Mutating a minibinder against a ParB/Sulfiredoxin domain-containing protein

The site on this Actinomycetes ParB/Sulfiredoxin domain-containing protein posed a problem of mixed chemistry. Its aromatic rings and prolines, mostly on loops, lay among acidic residues and arginines, so a binder had to cover greasy surface without leaving polar groups buried and unpaired.

Target sequence: MKRQPFPLADQVPDQLRGVLLDFWWDAERPWQLDLPVTRFPVERLCWQLDLPMWAVHGVPFQVSPAQVAAAPDRYPVQHARTMAADLRYPLHIAWLTGRPTVLDGVHRLLGAQLAGHPTVLVKVVPDDRFDDFAVPAP

Starting minibinder, 68 residues: MSKEERFKLFGELGEKIIKEMKKDGIDLKSVSSKEIYDYLEKHGVSKFKSPKEVYAFMAYLFIVYFID

Predicted structure:
């Protein structure tokens, strides 16, 4: 299957390469995958919390989750999303560039870390399932 | 269009569209790309000059508002 390239690929900072998928995908469709829910160590995902993956004032890729946690008054929108994150819902993770990488759920990950949880619920998405939620190219 | 001009336009349109979607009861955590595209067509955002521009705006909404 040909995948639609991520439409803002030229806007993704170099330090986020291999962290964000390089193809466009439907955020709803991973939830349709019947993948097992397991617990996964928060500490193995925390490397992502230092990357500038969150928007500020509508501009993407500006602030890291760690920066938001350190200065919640400066980043009230991202802090509020973190505080509202519902840890009953598993994160979607995949192995990208040889390490476990959160595809969806970084606000839930930060929330779990701040609450001192050693593990978080995850669904591990195998790379042979990426075509099940990728947007097909025309 | 420059990167700054693109994100300024997308930011203004995005705030408006997200407010309208919430008013219409659309669950941003479960909405499909097709539903978003159809919504944008109904609300006049399809006035972008090409499908590439529509897809770029949808990807912007995805990053800023839809994924956790």
């Amino acid at each position: 299957m040909k995948r639609q390239p991520f439409p803002l690929a030229d806007q993704v900072p170099d330090q986020l390469r291999g962290v964000l998928l390089d193809f466009w995908w439907d955020a709803e469709r991973p939830w349709q995958l019947d993948l097992p829910v397991t617990r996964f160590p928060v500490e193995r995902l925390c490397w992502q919390l230092d990357l500038p993956m969150w928007a500020v004032h509508g501009v993407p890729f500006q602030v890291s989750p760690a920066q938001v946690a350190a200065a919640p008054d400066r980043y009230p929108v991202q802090h509020a999303r973190t505080m509202a994150a519902d840890l009953r819902y598993p994160l979607h993770i995949a192995w990208l560039t040889g390490r476990p990488t959160v595809l969806d759920g970084v606000h839930r990950l930060l929330g779990a870390q701040l609450a001192g949880h050693p593990t978080v619920l995850v669904k591990v998405v195998p790379d042979d399932r990426f075509d099940d939620f990728a947007v097909p190219a025309p | 269009m420059s990167k700054e001009e693109r994100f300024k336009l997308f930011g203004e349109l995005g705030e408006k569209i997200i407010k309208e979607m919430k008013k219409d009861g659309i669950d941003l955590k479960s909405v499909s790309s097709k539903e978003i595209y159809d919504y944008l067509e109904k609300h006049g955002v399809s006035k972008f000059k090409s499908p590439k521009e529509v897809y770029a705006f949808m990807a912007y909404l995805f990053i800023v508002y839809f994924i956790d």

Every binding outcome was computed from predicted structures of the interface, and nothing was measured.

In the starting model, binder helix 3 laid Ala59 against target Phe6, Pro7 and Leu8, and Ile63 against target Phe6 and Phe61. Helix 1 reached target Gln11, helix 2 met target Asp26, and the binder's terminal Asp68 engaged the target from Asp104 to Arg108. Each variant carried mutations in the binder and was built on the incumbent, the best design up to that point.

The predicted effect of K3F/Y55K was to leave binding about as it was. Binder Phe3 rested on target Gln11, as the lysine had. Binder Lys55 kept the tyrosine's contact with target Pro7, reached Trp24 and hydrogen-bonded to Gln4, while binder Asp68 left target Gly105. The new contacts brought no net gain, and the starting design stayed.

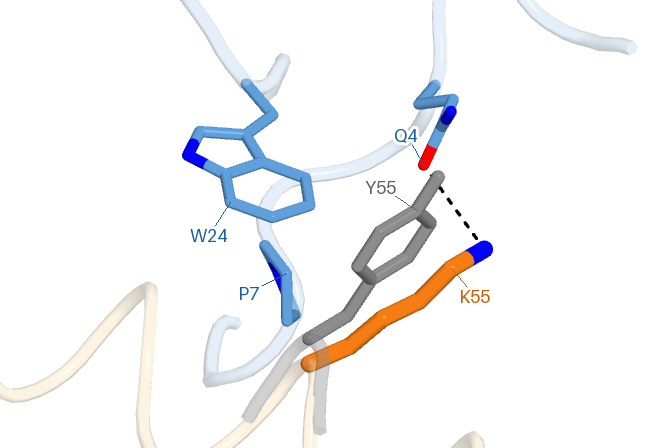
Y55K beside target Gln4, Pro7 and Trp24, with the old side chain gray, the new one orange and target residues blue. Here and below, any dashes link polar atoms that lie close in one sampled model; some don't hold up in repeat predictions, and the text doesn't count them.

S30K/S33L, within the binding region, was predicted to favor binding strongly. Binder Ser30 had only grazed target Glu28, whereas Lys30 lay against target Trp31 and Tyr89, which binder Lys29 now engaged too. Binder Leu33 kept the backbone hydrogen bond to target Asp26 and added packing against Trp24 and Asp26. Longer side chains plausibly covered aromatic surface that the serines could not reach, though neither mutation was tested alone. This became the incumbent.

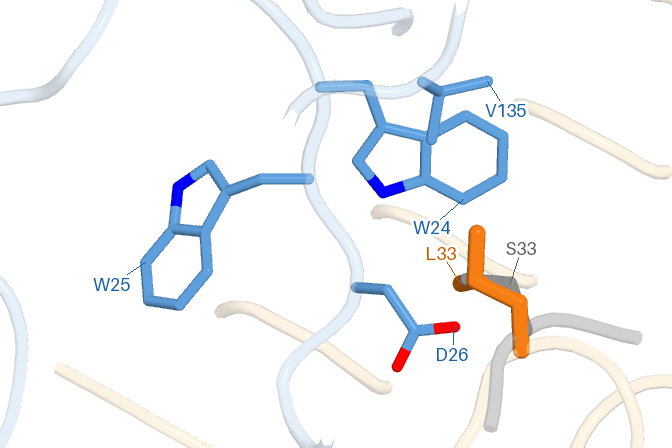
S33L with target Trp24, Trp25, Asp26 and Val135.

Note: A59L/I63F/Y65I was expected to weaken the complex greatly. No reliable bound arrangement emerged. In the incumbent, binder Ala59 and Ile63 shared the patch around target Phe6, and the backbone of binder Tyr65 bonded to target Arg81. Enlarging two inward-facing residues may have crowded the patch, but the change at position 65 could also have contributed.

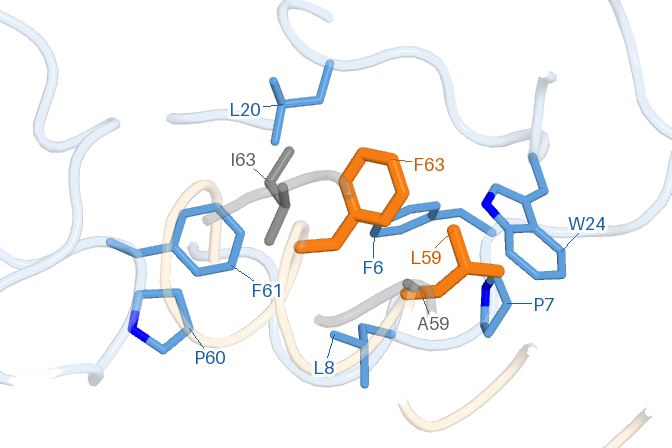
A59L/I63F laid onto the earlier design's pose, with target Phe6, Pro7, Leu8 and Phe61.

The S32Y/Y55W/Y65E variant's affinity was estimated to be far below the incumbent's. Binder Ser32 had touched target Glu28, Tyr55 had covered target Pro7 and Trp24, and Tyr65 had offered its backbone to target Arg81. The variant could not be placed with confidence, so added bulk and new charge remained only possible causes.

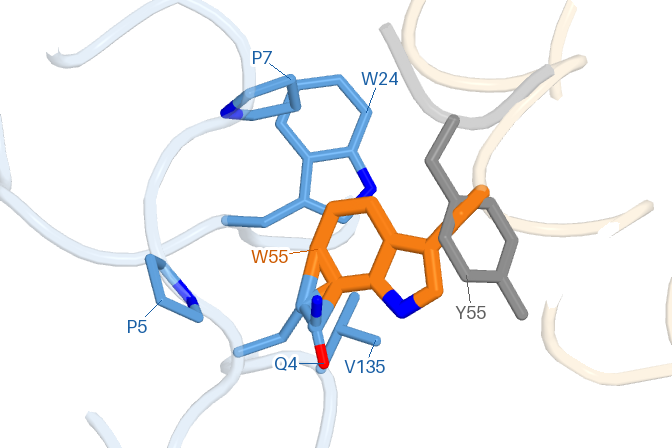
Y55W near target Gln4, Pro7 and Trp24.

What K3R/G11F/K29R did to modelled binding was strengthen it. Binder Arg3 turned a faint contact with target Gln11 into a hydrogen bond. Binder Phe11 reached target His57 and Gly58, where glycine had made no lasting contact. Binder Arg29 gave up packing on target Trp31 but kept its backbone bond there and added a hydrogen bond to Tyr89. Arginine's extra donors and the new ring could each have helped. All three mutations were carried forward.

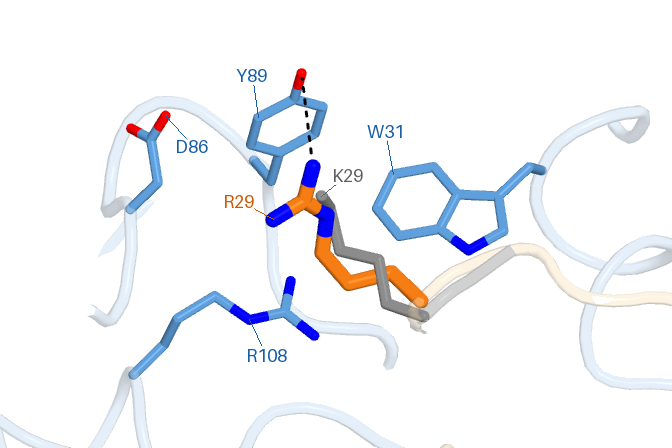
K29R with target Trp31, Asp86, Tyr89 and Arg108.

At the binding surface, R29H/M58F/F66V was computed to disfavor binding severely, leaving no dependable model of the complex. Binder Met58 and Phe66 had merely brushed target Trp24 and Arg81, respectively, while binder Arg29 had held target Trp31 and Tyr89. Histidine's shorter reach was a reasonable but unproven suspect.

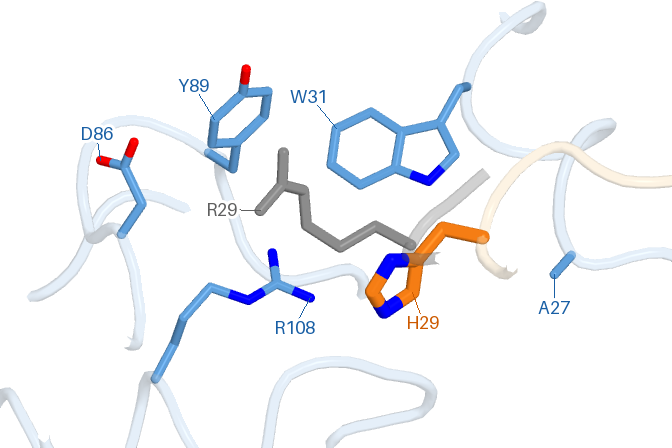
R29H laid onto the earlier design's pose, near target Trp31, Asp86 and Tyr89.

S32Y/I63W/D68T was expected to make the complex much weaker. Binder Tyr32 spread from target Glu28 to target Asp26 and Arg29. Binder Trp63 kept target Phe6 and Phe61 and extended to Leu20 and Met53, bonding to the latter's backbone. Binder Thr68 traded a hydrogen bond with target Trp54 for one with Arg81 and stopped packing on His107. Meanwhile binder Lys30, Tyr55 and Ala59 lost target Tyr89, Pro7 and Phe6, respectively, suggesting that the new contacts came at the cost of the overall fit.

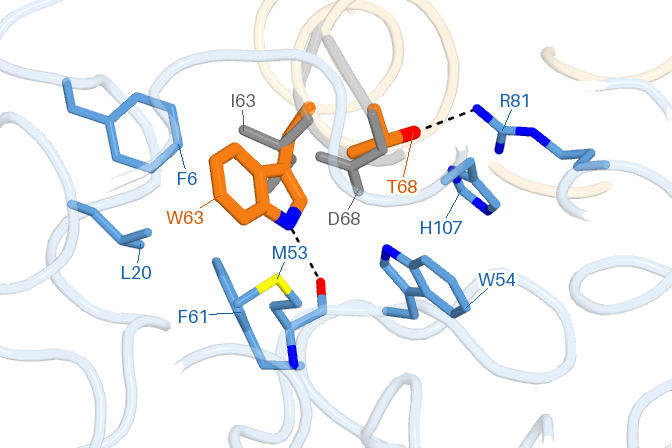
I63W/D68T with target Phe6, Met53, Trp54, Phe61, Arg81 and His107.

The affinity of Y60S/Y65F was estimated to be much lower than the incumbent's, and its placement was uncertain. Binder Tyr60 had lain over target Gly58 and Pro60 and hydrogen-bonded to the Gly58 backbone, a span serine probably could not match. Binder Tyr65 had bonded to target Arg81 through its backbone, which phenylalanine shares, so suspicion fell more on position 60.

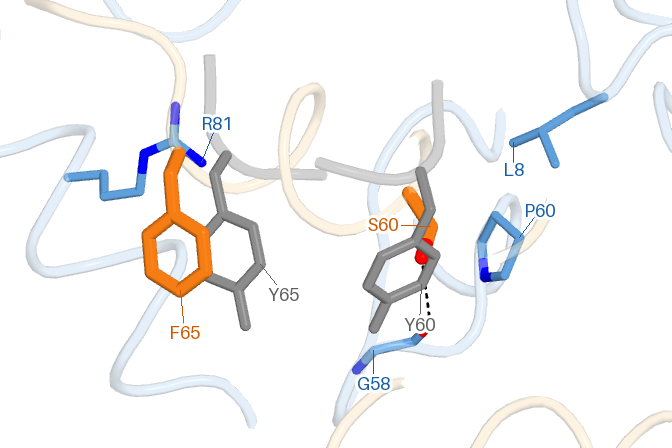
Y60S/Y65F with target Leu8, Gly58, Pro60 and Arg81.

The effect of F11K/K30E/I67M on predicted binding was to weaken it. Binder Lys11 still touched target His57 and Gly58, but binder Glu30 lost target Tyr89, and binder Arg29 lost its hydrogen bonds to target Trp31 and Tyr89. Binder Met67 exchanged packing on target Trp25 for a backbone bond to Arg81. An acid near target Glu28 may have unsettled the binder's loop.

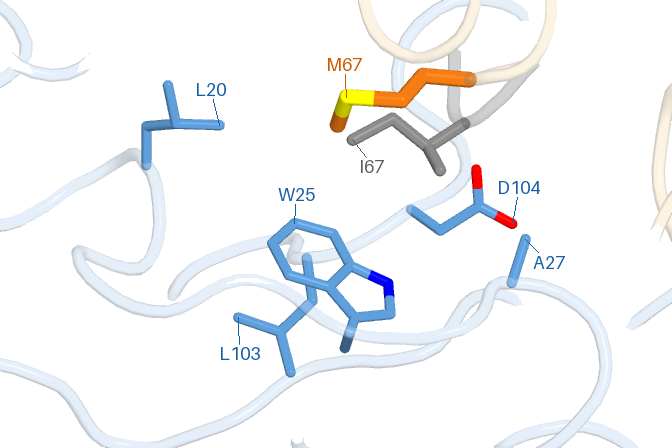
I67M near target Trp25, Ala27 and Asp104.

R29V/S32E, in the binder's contact loop, was predicted to disfavor binding heavily. Binder Val29 kept none of the arginine's hold on target Trp31 and Tyr89, and binder Lys30 lost both rings too. Binder Glu32 still touched target Glu28 but now set like charges together. Short reach and repulsion probably combined to loosen the loop.

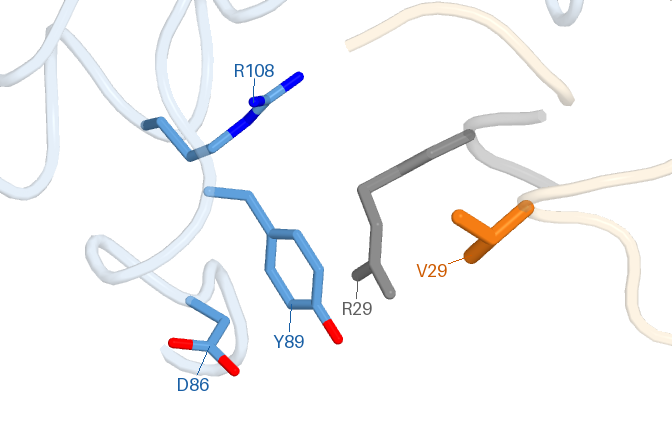
R29V with target Asp86, Tyr89 and Arg108.

Note: R3N/F11I/A56T was expected to weaken the complex. Binder Asn3 no longer reached target Gln11, and binder Ile11 kept target Gly58 but lost His57. Binder Thr56 sat more firmly on target Leu8 than alanine had, yet binder Arg29 lost its hydrogen bond to target Tyr89. The losses apparently outweighed the added packing along helix 3.

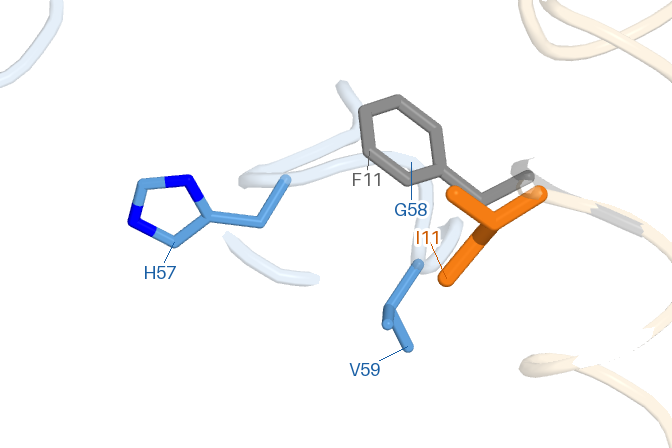
F11I beside target His57, Gly58 and Val59.

The K30M/L33N/F62K variant's affinity was estimated to be close to the incumbent's. Binder Met30 held target Trp31 but not Tyr89. Binder Asn33 preserved the leucine's contacts, and binder Lys62 stayed on target Trp25 while swapping Ala27 for Trp24. Both polar side chains hydrogen-bonded to the target Trp25 backbone, perhaps offsetting the lost packing. The variant was not kept.

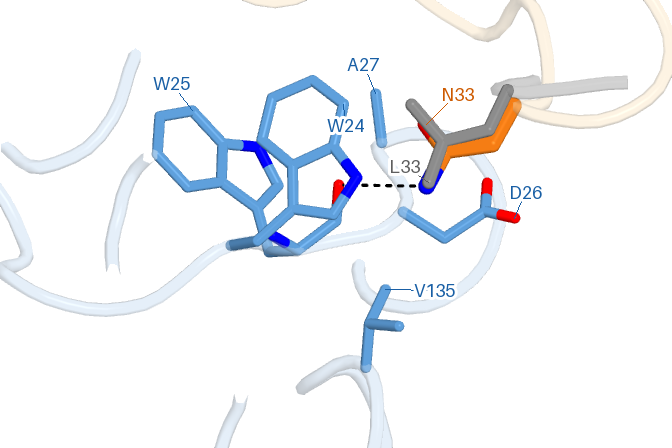
L33N with target Trp24, Trp25, Asp26 and Ala27.

What K30R/Y60M/Y65E did to computed binding was weaken it sharply. No trustworthy complex was available to inspect. Methionine could not reproduce the hydrogen bond from binder Tyr60 to target Gly58, and glutamate replaced a ring beside target Arg81. Binder Arg30 conserved the charge near target Trp31 and Tyr89, but its own effect could not be separated.

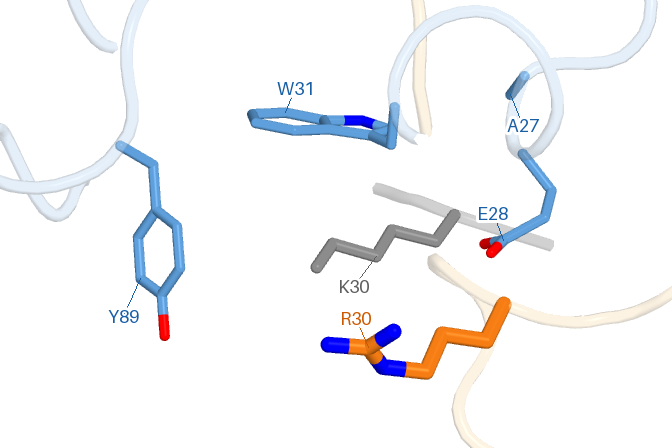
K30R near target Ala27, Glu28, Trp31 and Tyr89.

Within the binding region, R3Y/F11L/K30L was modelled as strongly disfavoring binding, and the binder found no settled position. The mutations altered the binder's partners for target Gln11, for His57 and Gly58, and for Trp31 and Tyr89 all at once. They also removed two positive charges, but the contacts could not identify the cause.

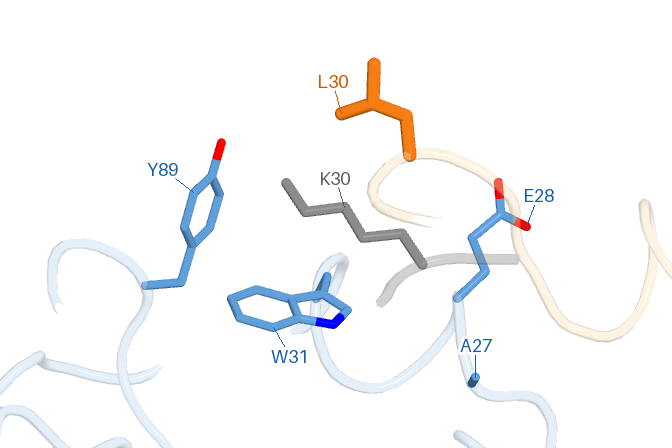
K30L laid onto the earlier design's pose, near target Glu28, Trp31 and Tyr89.

F7L/F66M was expected to leave the complex essentially unchanged. Binder Leu7 only skimmed target Pro60, where phenylalanine had covered Gln11 and Pro60, and binder Met66 remained marginal beside target Arg81. Binder Arg3 lost its bond to target Gln11, while the binder Ile67 backbone gained one to target Arg81. These helix 1 contacts seemed dispensable or replaceable, and the incumbent stood.

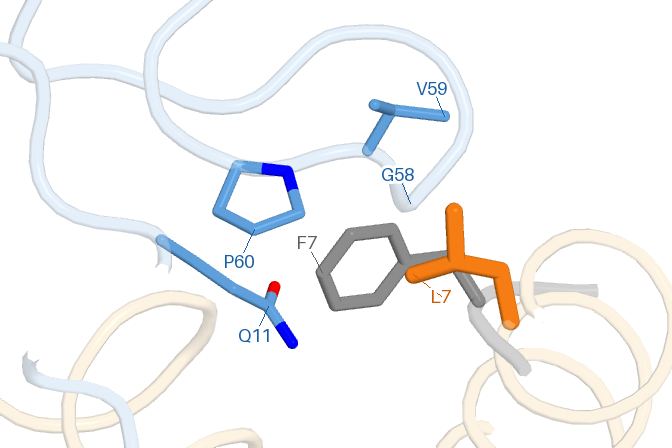
F7L with target Gln11, Gly58, Val59 and Pro60.

For R29L/Y55A/V64F, estimated affinity fell far below the incumbent's, with no credible bound geometry. Binder Arg29 had bonded to target Tyr89, Tyr55 had covered target Pro7, and Val64 had fitted against target Ala55. Lost polarity, lost packing and crowding were all plausible explanations.

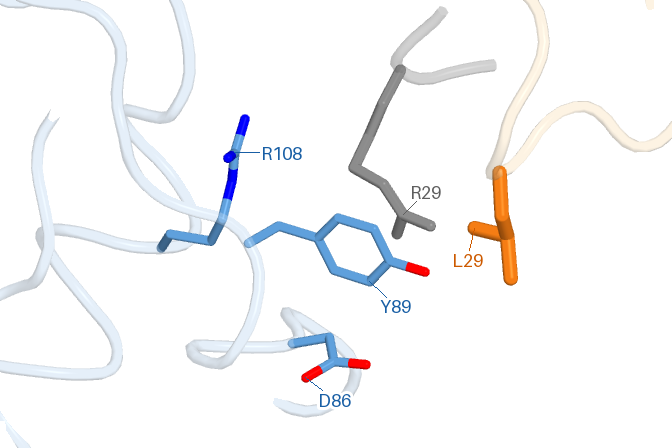
R29L laid onto the earlier design's pose, with target Asp86, Tyr89 and Arg108.

The effect of F62R/I63L/Y65F on predicted binding was to strengthen it. Binder Arg62 kept the phenylalanine's contacts with target Trp25 and Ala27, added Trp24 and hydrogen-bonded to the Trp25 backbone. Binder Leu63 added target Pro60 to Phe6 and Phe61. The backbone bond to target Arg81 passed from binder position 65 to Phe66. The closer fit of helix 3 apparently outweighed the loss of binder Arg29's hydrogen bonds and the approach of binder Glu35 to target Glu28. This became the incumbent.

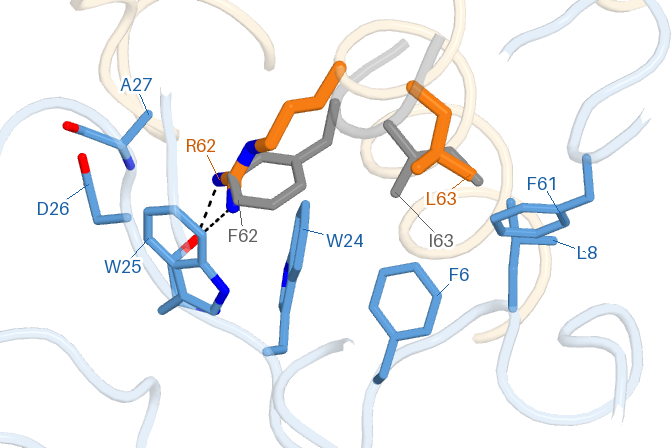
F62R/I63L with target Phe6, Trp24, Trp25, Ala27 and Phe61.

M21F/Y60W/I67S was predicted to have a neutral influence on binding. Binder position 21 stayed clear of the target. Binder Trp60 kept the bond to the target Gly58 backbone but lost Pro60, and binder Ser67 turned a glancing contact with target Arg81 into a backbone bond. Binder Arg29 regained its hydrogen bonds as binder Arg62 lost target Trp25, an apparently even trade that was not carried forward.

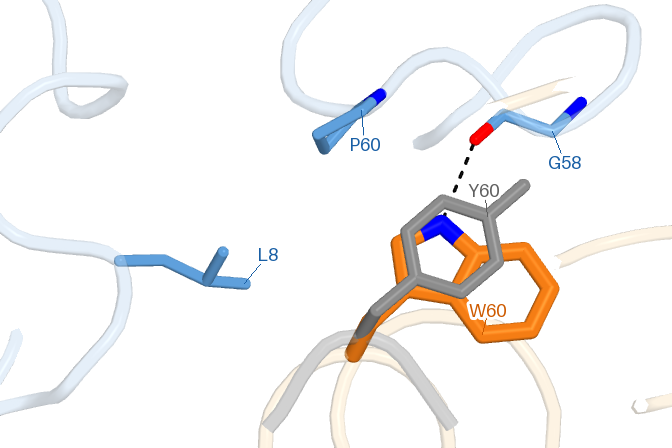
Y60W beside target Leu8, Gly58 and Pro60.

The best design overall carried K3R/G11F/K29R/S30K/S33L/F62R/I63L/Y65F. It was predicted to bind far better than the start, and its interface was modelled with confidence.

Final sequence: MSREERFKLFFELGEKIIKEMKKDGIDLRKVSLKEIYDYLEKHGVSKFKSPKEVYAFMAYLRLVFFID

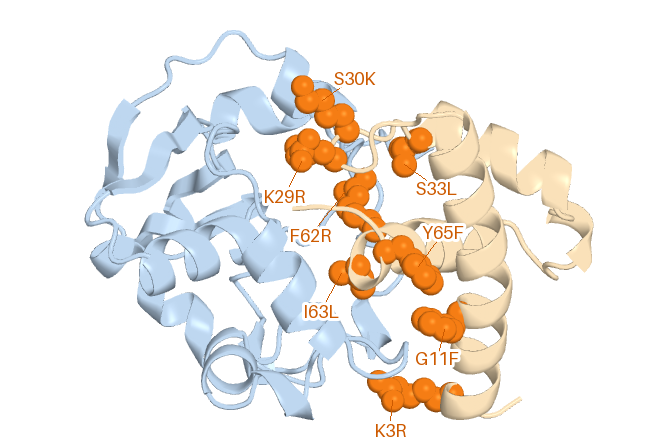
The final complex, with the target pale blue, the binder pale orange and side chains that differ from the start as orange spheres.

Because mutations always came in groups, the preferences at single positions were inferences. The predictions favored a helix 3 fitted closely to the target's Phe6 and Phe61 patch, with small Ala59, medium aliphatic residues at 63 and 64, and a ring retained at 65. Binder position 60 suited an aromatic donor to the target Gly58 backbone. Position 62 suited a long basic side chain that could lie along target Trp24 and Trp25 and bond to the backbone there. The binder's tail supplied backbone bonds to target Arg81 and placed Asp68 against target His107.

Beyond that core, the predictions favored arginine or lysine at binder position 29 and lysine at 30, against target Trp31 and Tyr89, with a small Ser32 and a residue at 33 long enough to reach target Trp24. Binder Arg3 and Phe11 accompanied a gain along helix 1. The changes to avoid were those found in the poorest predicted binders: a shorter side chain at 29, bulk or acid at 32 beside target Glu28, enlargement at 59, 63 or 64, and loss of the ring at 60 or 65. Extra contacts did not reliably improve predicted binding when they displaced existing ones.